Recognition of SixA by a designed minibinder

A binder at this site on the archaeal phosphohistidine phosphatase SixA faced a problem of mixed chemistry. Aromatic and aliphatic side chains from the target's helices and strands lay among lysine, arginine and exposed backbone groups. Covering nonpolar surface is generally favorable, but polar groups that lose their water along the way need new partners.

Target sequence: MRHGEAVKNIQSGPSASDADRPLTMPGKQEIEEISYFLKNLNIKFSLIISSPLKRAHQTAFIVSKIFKIANNLEDWDELKPEAAKQALIEKLSKLKEDSTILLVGHEPFLSSFISEIAFGNPGGNLVLKKGGFAKLRILSNFPKMTAELRWLLTPRLMRRT

Starting binder, 63 residues: MKTEREKAEEALERLEALLREHGLDPGDLYIGPPPRGSSPSEYKDQATEINELLRALRKRLSR

Here is the predicted structure of the unmutated complex.
């Protein structure tokens, strides 16, 4: 899942950084609507993993509250915009098999990650909009992680019109 | 007698029809193809996934 709409740096004071940009009020509302839609899909997340950047963590926190799993929310540096995909793959490979995990992060990192494990090529035309959701099924972790892209859903589909 | 492939294809057709009925853009949704070497059970799993989407959309689009 890509984080929701965030405040642009033009509002921030001189000490504000990109990592500290919060969600906008419309961004929070959109993530709430999307979270209720995802809840109707009969998905049972065992863990929510977020980039530590504020906009991603706030997105993950909203989802965790609606799914009533706020105690199973972790921040991973491996989901930062500048992170290495192989570091994320290695850390995910250590999780329990049959786990259903939500990842909350950034573009172009997430679409590059999806393209690599699902299509074998990080340079795909896959686009993940803010608040957008992709479902992957992991096929194998050995010799490398491979997956199938099952769904790609836009915020427009998932939120109230 | 319908195959599991045909049932999955019909489920997809119902999903697309629901999107059109409500003026939703088909470009807002990607459904992955059936797995390679698709057995009847793999098509049944795909139909289950599509029907979960149908249920969630119907619930959101109806009162």
């Amino acid at each position: 899942m890509r984080h929701g709409e965030a405040v642009k740096n033009i509002q921030s004071g001189p000490s504000a950084s990109d990592a500290d940009r919060p969600l906008t009020m419309p961004g929070k509302q959109e993530i709430e609507e999307i979270s209720y839609f995802l809840k109707n899909l009969n998905i049972k997340f065992s863990l929510i993993i977020s980039s530590p950047l504020k906009r991603a963590h706030q997105t993950a926190f909203i989802v965790s509250k609606i799914f009533k799993i706020a105690n199973n929310l972790e921040d991973w540096d491996e989901l930062k915009p500048e992170a290495a995909k192989q570091a994320l793959i290695e850390k995910l490979s250590k999780l329990k098999e049959d786990s259903t995990i939500l990842l909350v992060g950034h573009e172009p990192f997430l679409s590059s990650f999806i393209s690599e494990i699902a299509f074998g090529n990080p340079g795909g035309n896959l686009v993940l909009k803010k608040g957008g959701f992709a479902k992957l099924r992991i096929l194998s972790n050995f010799p490398k992680m491979t997956a199938e892209l099952r769904w790609l859903l836009t915020p427009r589909l998932m939120r109230r019109t | 007698m319908k195959t599991e492939r045909e049932k999955a294809e019909e489920a997809l057709e119902r999903l697309e029809a629901l999107l059109r009925e409500h003026g939703l853009d088909p470009g807002d949704l990607y459904i992955g193809p059936p797995p390679r070497g698709s057995s009847p059970s793999e098509y049944k799993d795909q139909a289950t996934e599509i029907n979960e989407l149908l249920r969630a959309l119907r619930k959101r689009l109806s009162r």

All structures and effects on binding described here were computed, not measured. Each mutant carried substitutions in the binder and was compared with the template, the best design up to that point. At the start, a binder loop ran along the target backbone from R150 to T154, while the binder's second helix crossed target W151, L41 and F37.

(1) R55->N with K59->N left predicted binding about the same. Binder R55 had hydrogen-bonded to the backbone of target N40, and binder K59 had rested against that residue. The shorter asparagines scarcely reached it, which suggested that these contacts contributed little. The template was kept.

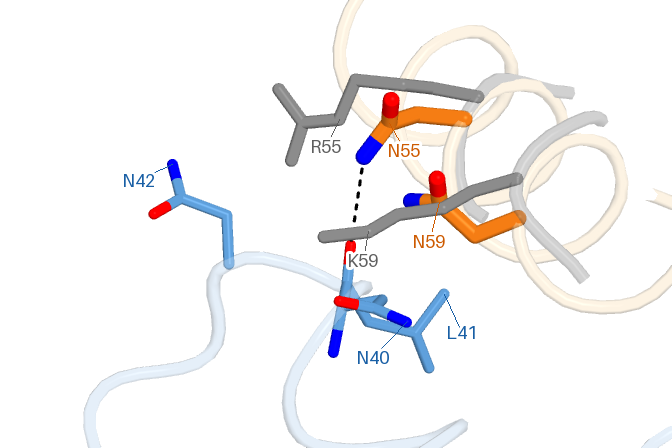
R55->N and K59->N beside target N40, L41 and N42, with old side chains in gray, new ones in orange and target residues in blue. The close-ups each come from a single predicted structure, whose polar contacts are dashed; the description keeps to bonds found in a majority of the models.

(2) G32->P and R60->N made predicted binding stronger. Proline, which has no amide hydrogen, gave up the glycine's backbone hydrogen bond with target R150 and lay against target L149. Binder N60 retained the arginine's contacts with target F37, R160 and the R159 backbone, and added a hydrogen bond to the target's M158 backbone. Binder L19 and L24 also met target L157 and R156, respectively. A stiffer loop or better backbone pairing at position 60 could have been responsible. This mutant became the template.

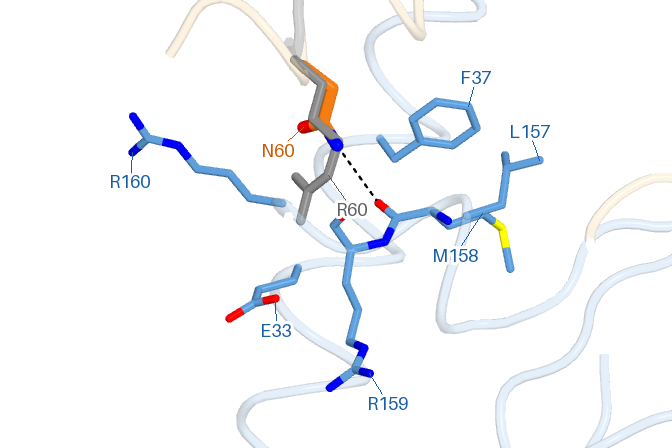
R60->N near target F37, M158, R159 and R160.

(3) Predicted binding was weaker with I31->L and N60->Q. Binder L31 fitted more closely against target W151. The longer amide at position 60 moved its backbone hydrogen bonds from target M158 and R159 to L157 and M158, and left target F37 and R160 to lean on R159. That shift may have been costly, although the leucine could not be excluded. Neither was retained.

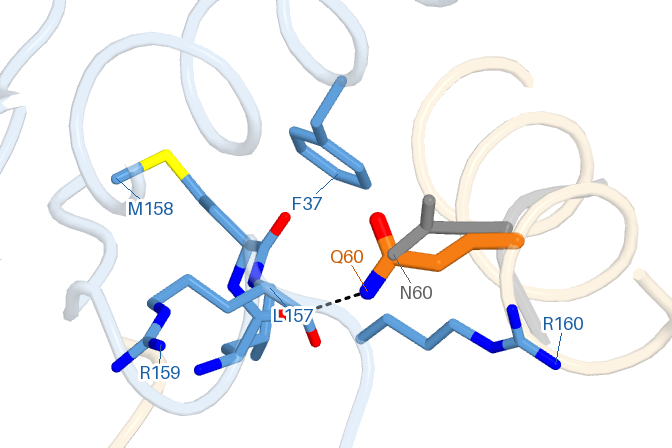
N60->Q with target F37 and L157 through R160.

(4) I31->V with E49->Q also weakened predicted binding. Valine, like isoleucine, only grazed the target. Binder E49 had formed salt bridges with target K135 and R150, whereas glutamine offered neutral hydrogen bonds to R150 while preserving the packing. Loss of charge was a plausible cause, even though binder D45 now paired with target R150. The template stood.

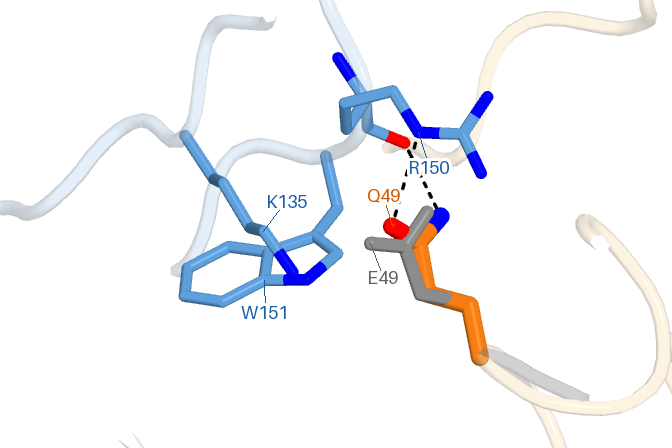
E49->Q among target K135, R150 and W151.

(5) The combination E49->L, L57->Q and K59->R was predicted to bind more weakly and was discarded. Binder L49 still covered target R150 and W151 but could form no salt bridges. Binder Q57 gained a hydrogen bond to the target's L157 backbone while placing a polar group beside target F37, and binder R59 hardly met target N40. The result again suggested a need for charge at position 49, without isolating it.

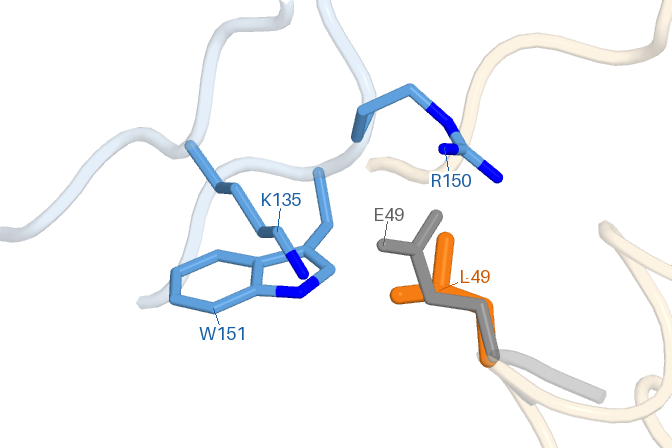
E49->L beside target K135, R150 and W151.

(6) E16->K and H22->N gave stronger predicted binding, and both entered the template. These positions lay in the binder's first helix and had no persistent contact with the target before or after substitution. The contacts did not explain the gain.

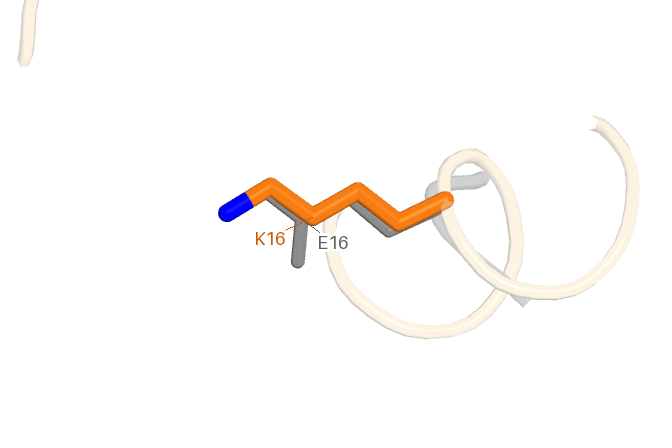
E16->K, with no target residue near enough to be drawn.

(7) With D28->E, Y30->L and L53->I, predicted binding became stronger again. Binder E28 preserved the aspartate's hydrogen bonds with target T154 and its salt bridge with target R156. Binder L30 lost the tyrosine's contact with target L149 but maintained backbone pairing with target L152. Binder I53 occupied the same nonpolar patch as leucine, formed by target L41, W151 and L153, and binder E49 gained contact with W151. A subtle improvement in fit was possible, but no single substitution could be credited. All three were carried forward.

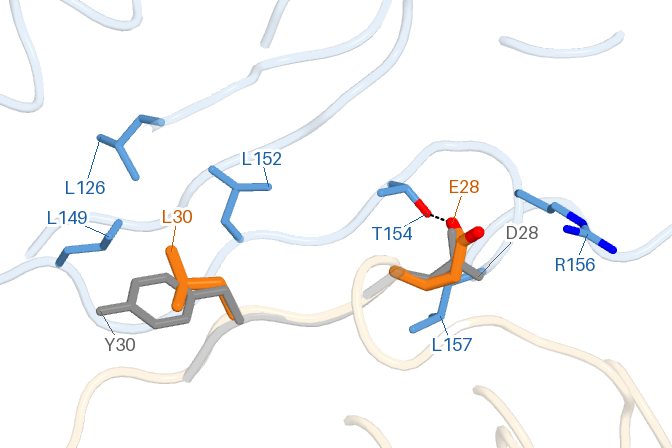
D28->E and Y30->L along target L149, L152, T154, R156 and L157.

(8) D45->Y with N60->W made predicted binding far weaker. The tyrosine exchanged a salt bridge with target R137 for packing against target R150. The tryptophan kept the hydrogen bond to the target's M158 backbone and spread over target E33, Y36, F37 and M158 through R160. Meanwhile, binder I53 lost target L153 and binder K59 lost target N40, suggesting that the added bulk had unseated the helix. The template was unchanged.

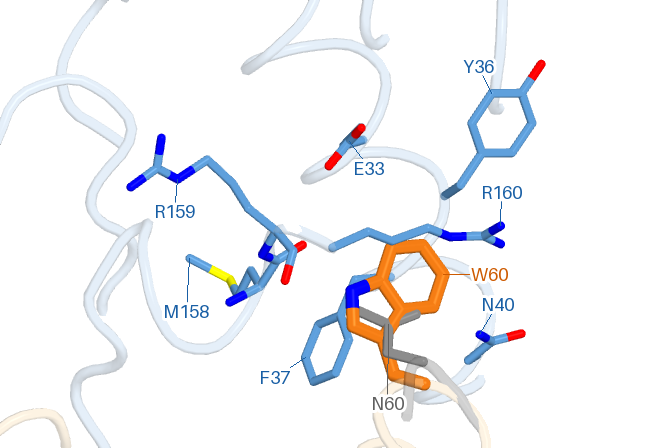
N60->W amid target E33, Y36, F37 and M158 through R160.

(9) Far weaker predicted binding also followed N22->D and A56->Y, and neither was kept. Binder D22 acquired a salt bridge with target R160. Binder A56, however, had nestled against target F37, N40 and L41, and the tyrosine no longer contacted L41. Binder E49 and I53 lost packing as well, as though the ring held the helix away from the target.

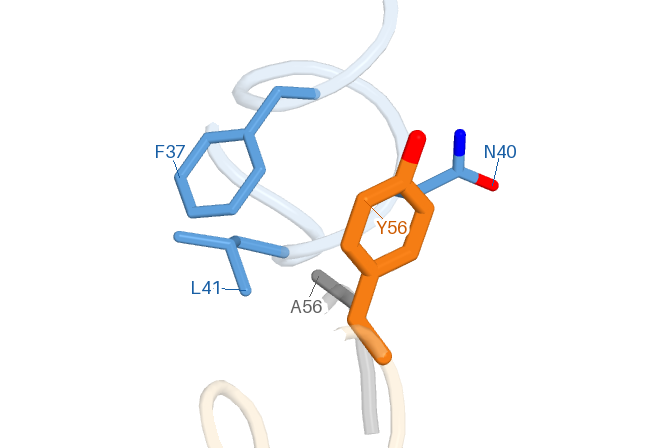
A56->Y against target F37, N40 and L41.

(10) The mutant bearing L24->K, D45->G and Q46->E had weaker predicted binding. Binder K24 replaced packing against target R156 with hydrogen bonds to the target backbone at R156 and R159. Binder E46 gained a salt bridge with target R150, while the glycine forfeited the one with target R137. The new polar contacts apparently failed to offset the losses, and glycine may also have loosened the helix. The mutant was set aside.

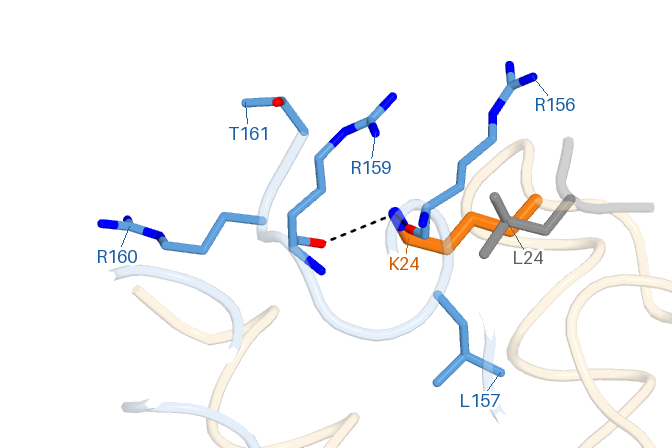
L24->K near target R156, L157, R159 and R160.

(11) L29->M, E49->D and S62->A made no appreciable difference to predicted binding and were not adopted. Binder position 29 remained at the margin of contact, and position 62 had no steady partner. Binder D49 maintained the salt bridges with target K135 and R150 despite less packing against R150, suggesting that charge mattered more than length there.

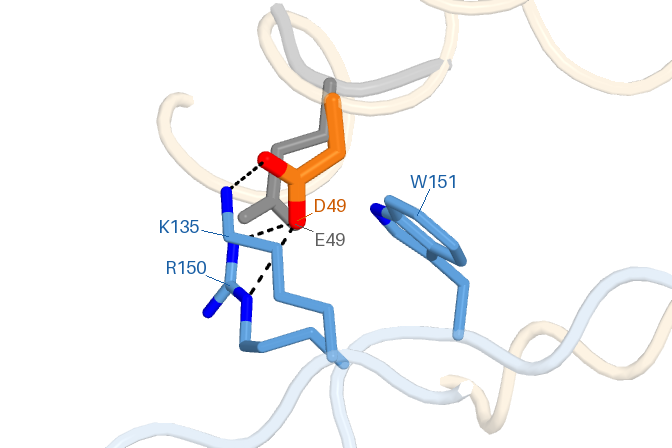
E49->D with target K135, R150 and W151.

(12) I31->F together with E49->W left predicted binding far weaker. Both rings lay against target W151, but the salt bridges from binder position 49 to target K135 and R150 disappeared. Aromatic contact seemed a poor exchange for charge pairing, and crowding may have added to the cost. The template remained.

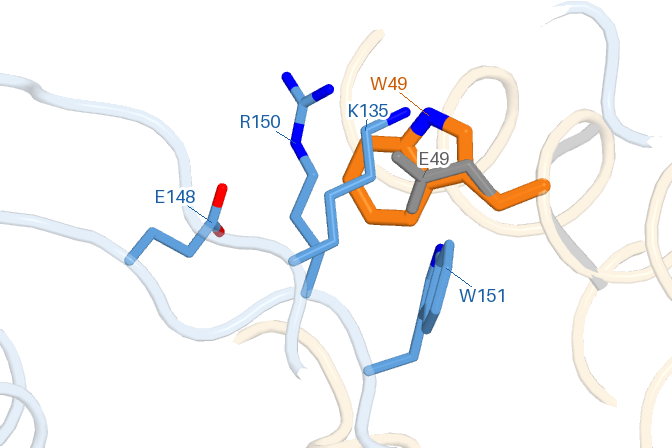
E49->W among target K135, E148, R150 and W151.

(13) Predicted binding was essentially unchanged by E49->D with L54->I. Aspartate again paired with target K135 and R150, and neither residue at binder position 54 engaged the target steadily. The result supported the inference that either acid served at position 49. The template kept its glutamate and leucine.

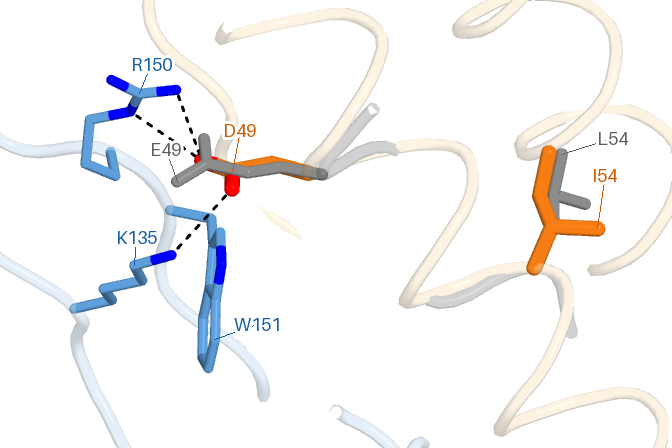
E49->D and L54->I, with target K135, R150 and W151.

(14) A56->N and L61->M weakened predicted binding and were dropped. Binder position 61 had no lasting target contact in either form. Binder N56 kept the alanine's neighbors and hydrogen-bonded to the backbone of target N40, while binder K59 lost its hold on that residue. Even a modest enlargement at position 56 appeared unwelcome.

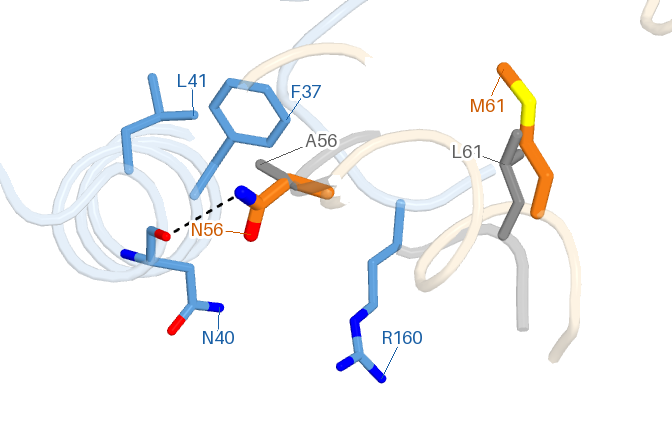
A56->N and L61->M, with target F37, N40, L41 and R160.

(15) L29->M, Q46->F and E49->D produced about the same predicted binding as the template, which was retained. Binder M29 and F46 only brushed the target, as their predecessors had. Binder D49 once more preserved the salt bridges with target K135 and R150.

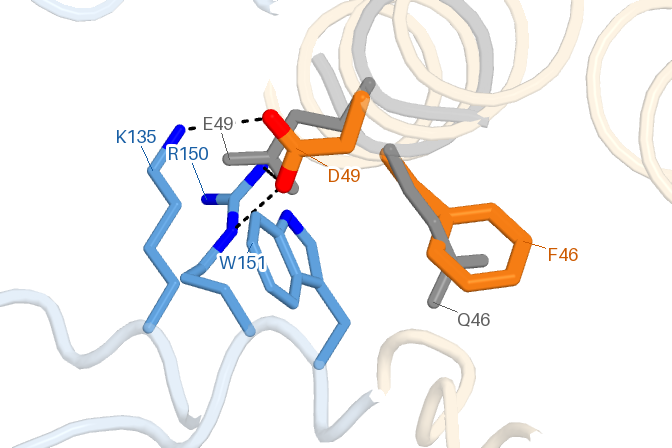
E49->D and Q46->F near target K135, R150 and W151.

(16) For I53->Y with A56->V, predicted binding was far weaker. Both residues kept their packing partners, and the tyrosine added a hydrogen bond to target W151. Farther away, binder E28 lost its backbone pairing with target T154 and its packing against target R156. Extra volume beneath the helix may have shifted the binder enough to disturb the loop. Neither substitution was kept.

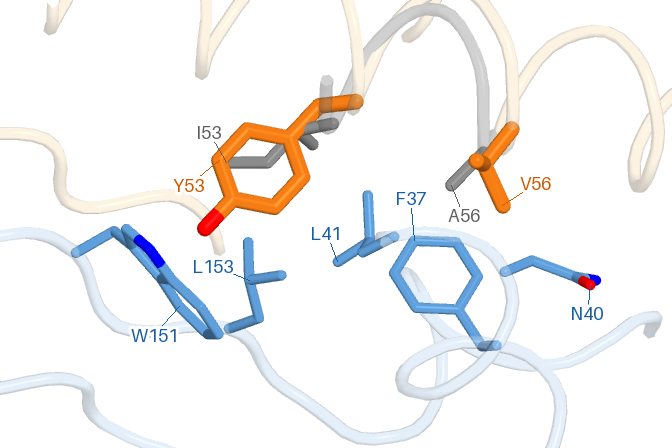
I53->Y and A56->V against target F37, N40, L41, W151 and L153.

The best design was mutant 7, which differed from the start by E16->K, H22->N, D28->E, Y30->L, G32->P, L53->I and R60->N. Its predicted binding was far stronger than that of the starting binder, and its interface was modelled with confidence.

Final sequence: MKTEREKAEEALERLKALLRENGLDPGELLIPPPPRGSSPSEYKDQATEINEILRALRKNLSR

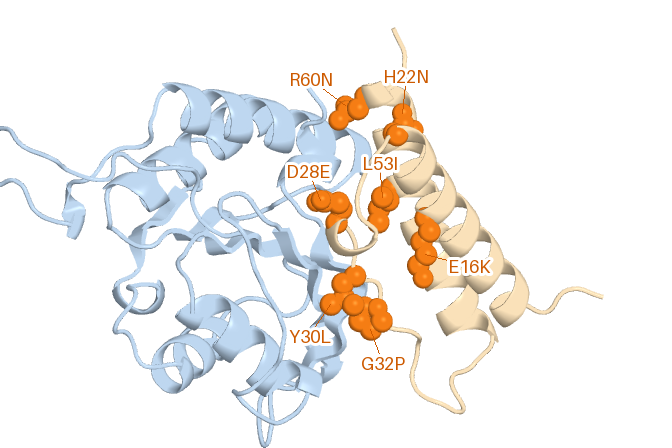
The final complex, with the target in pale blue, the binder in pale orange and side chains that differ from the start as orange spheres.

Because substitutions always came in groups, the preferences at single positions remained inferences. The predictions favored acidic binder residues opposite the target's basic ones: glutamate or aspartate at 49 for target K135 and R150, D45 for target R137, and E28 for target R156. In the favored loop, binder positions 28 and 30 paired with the target backbone at T154 and L152, and proline at 32 lay against target L149. Binder L19 and L24 added nonpolar contact with target L157 and R156.

Along the binder's second helix, the predictions favored an aliphatic residue at 53 over target L41, W151 and L153, alanine at 56 against target F37, N40 and L41, and asparagine at 60 for the target's M158 backbone. They disfavored mutants that removed the charge at 45 or 49, replaced binder I31, or enlarged the side chains at 53, 56 or 60, even when new contacts appeared.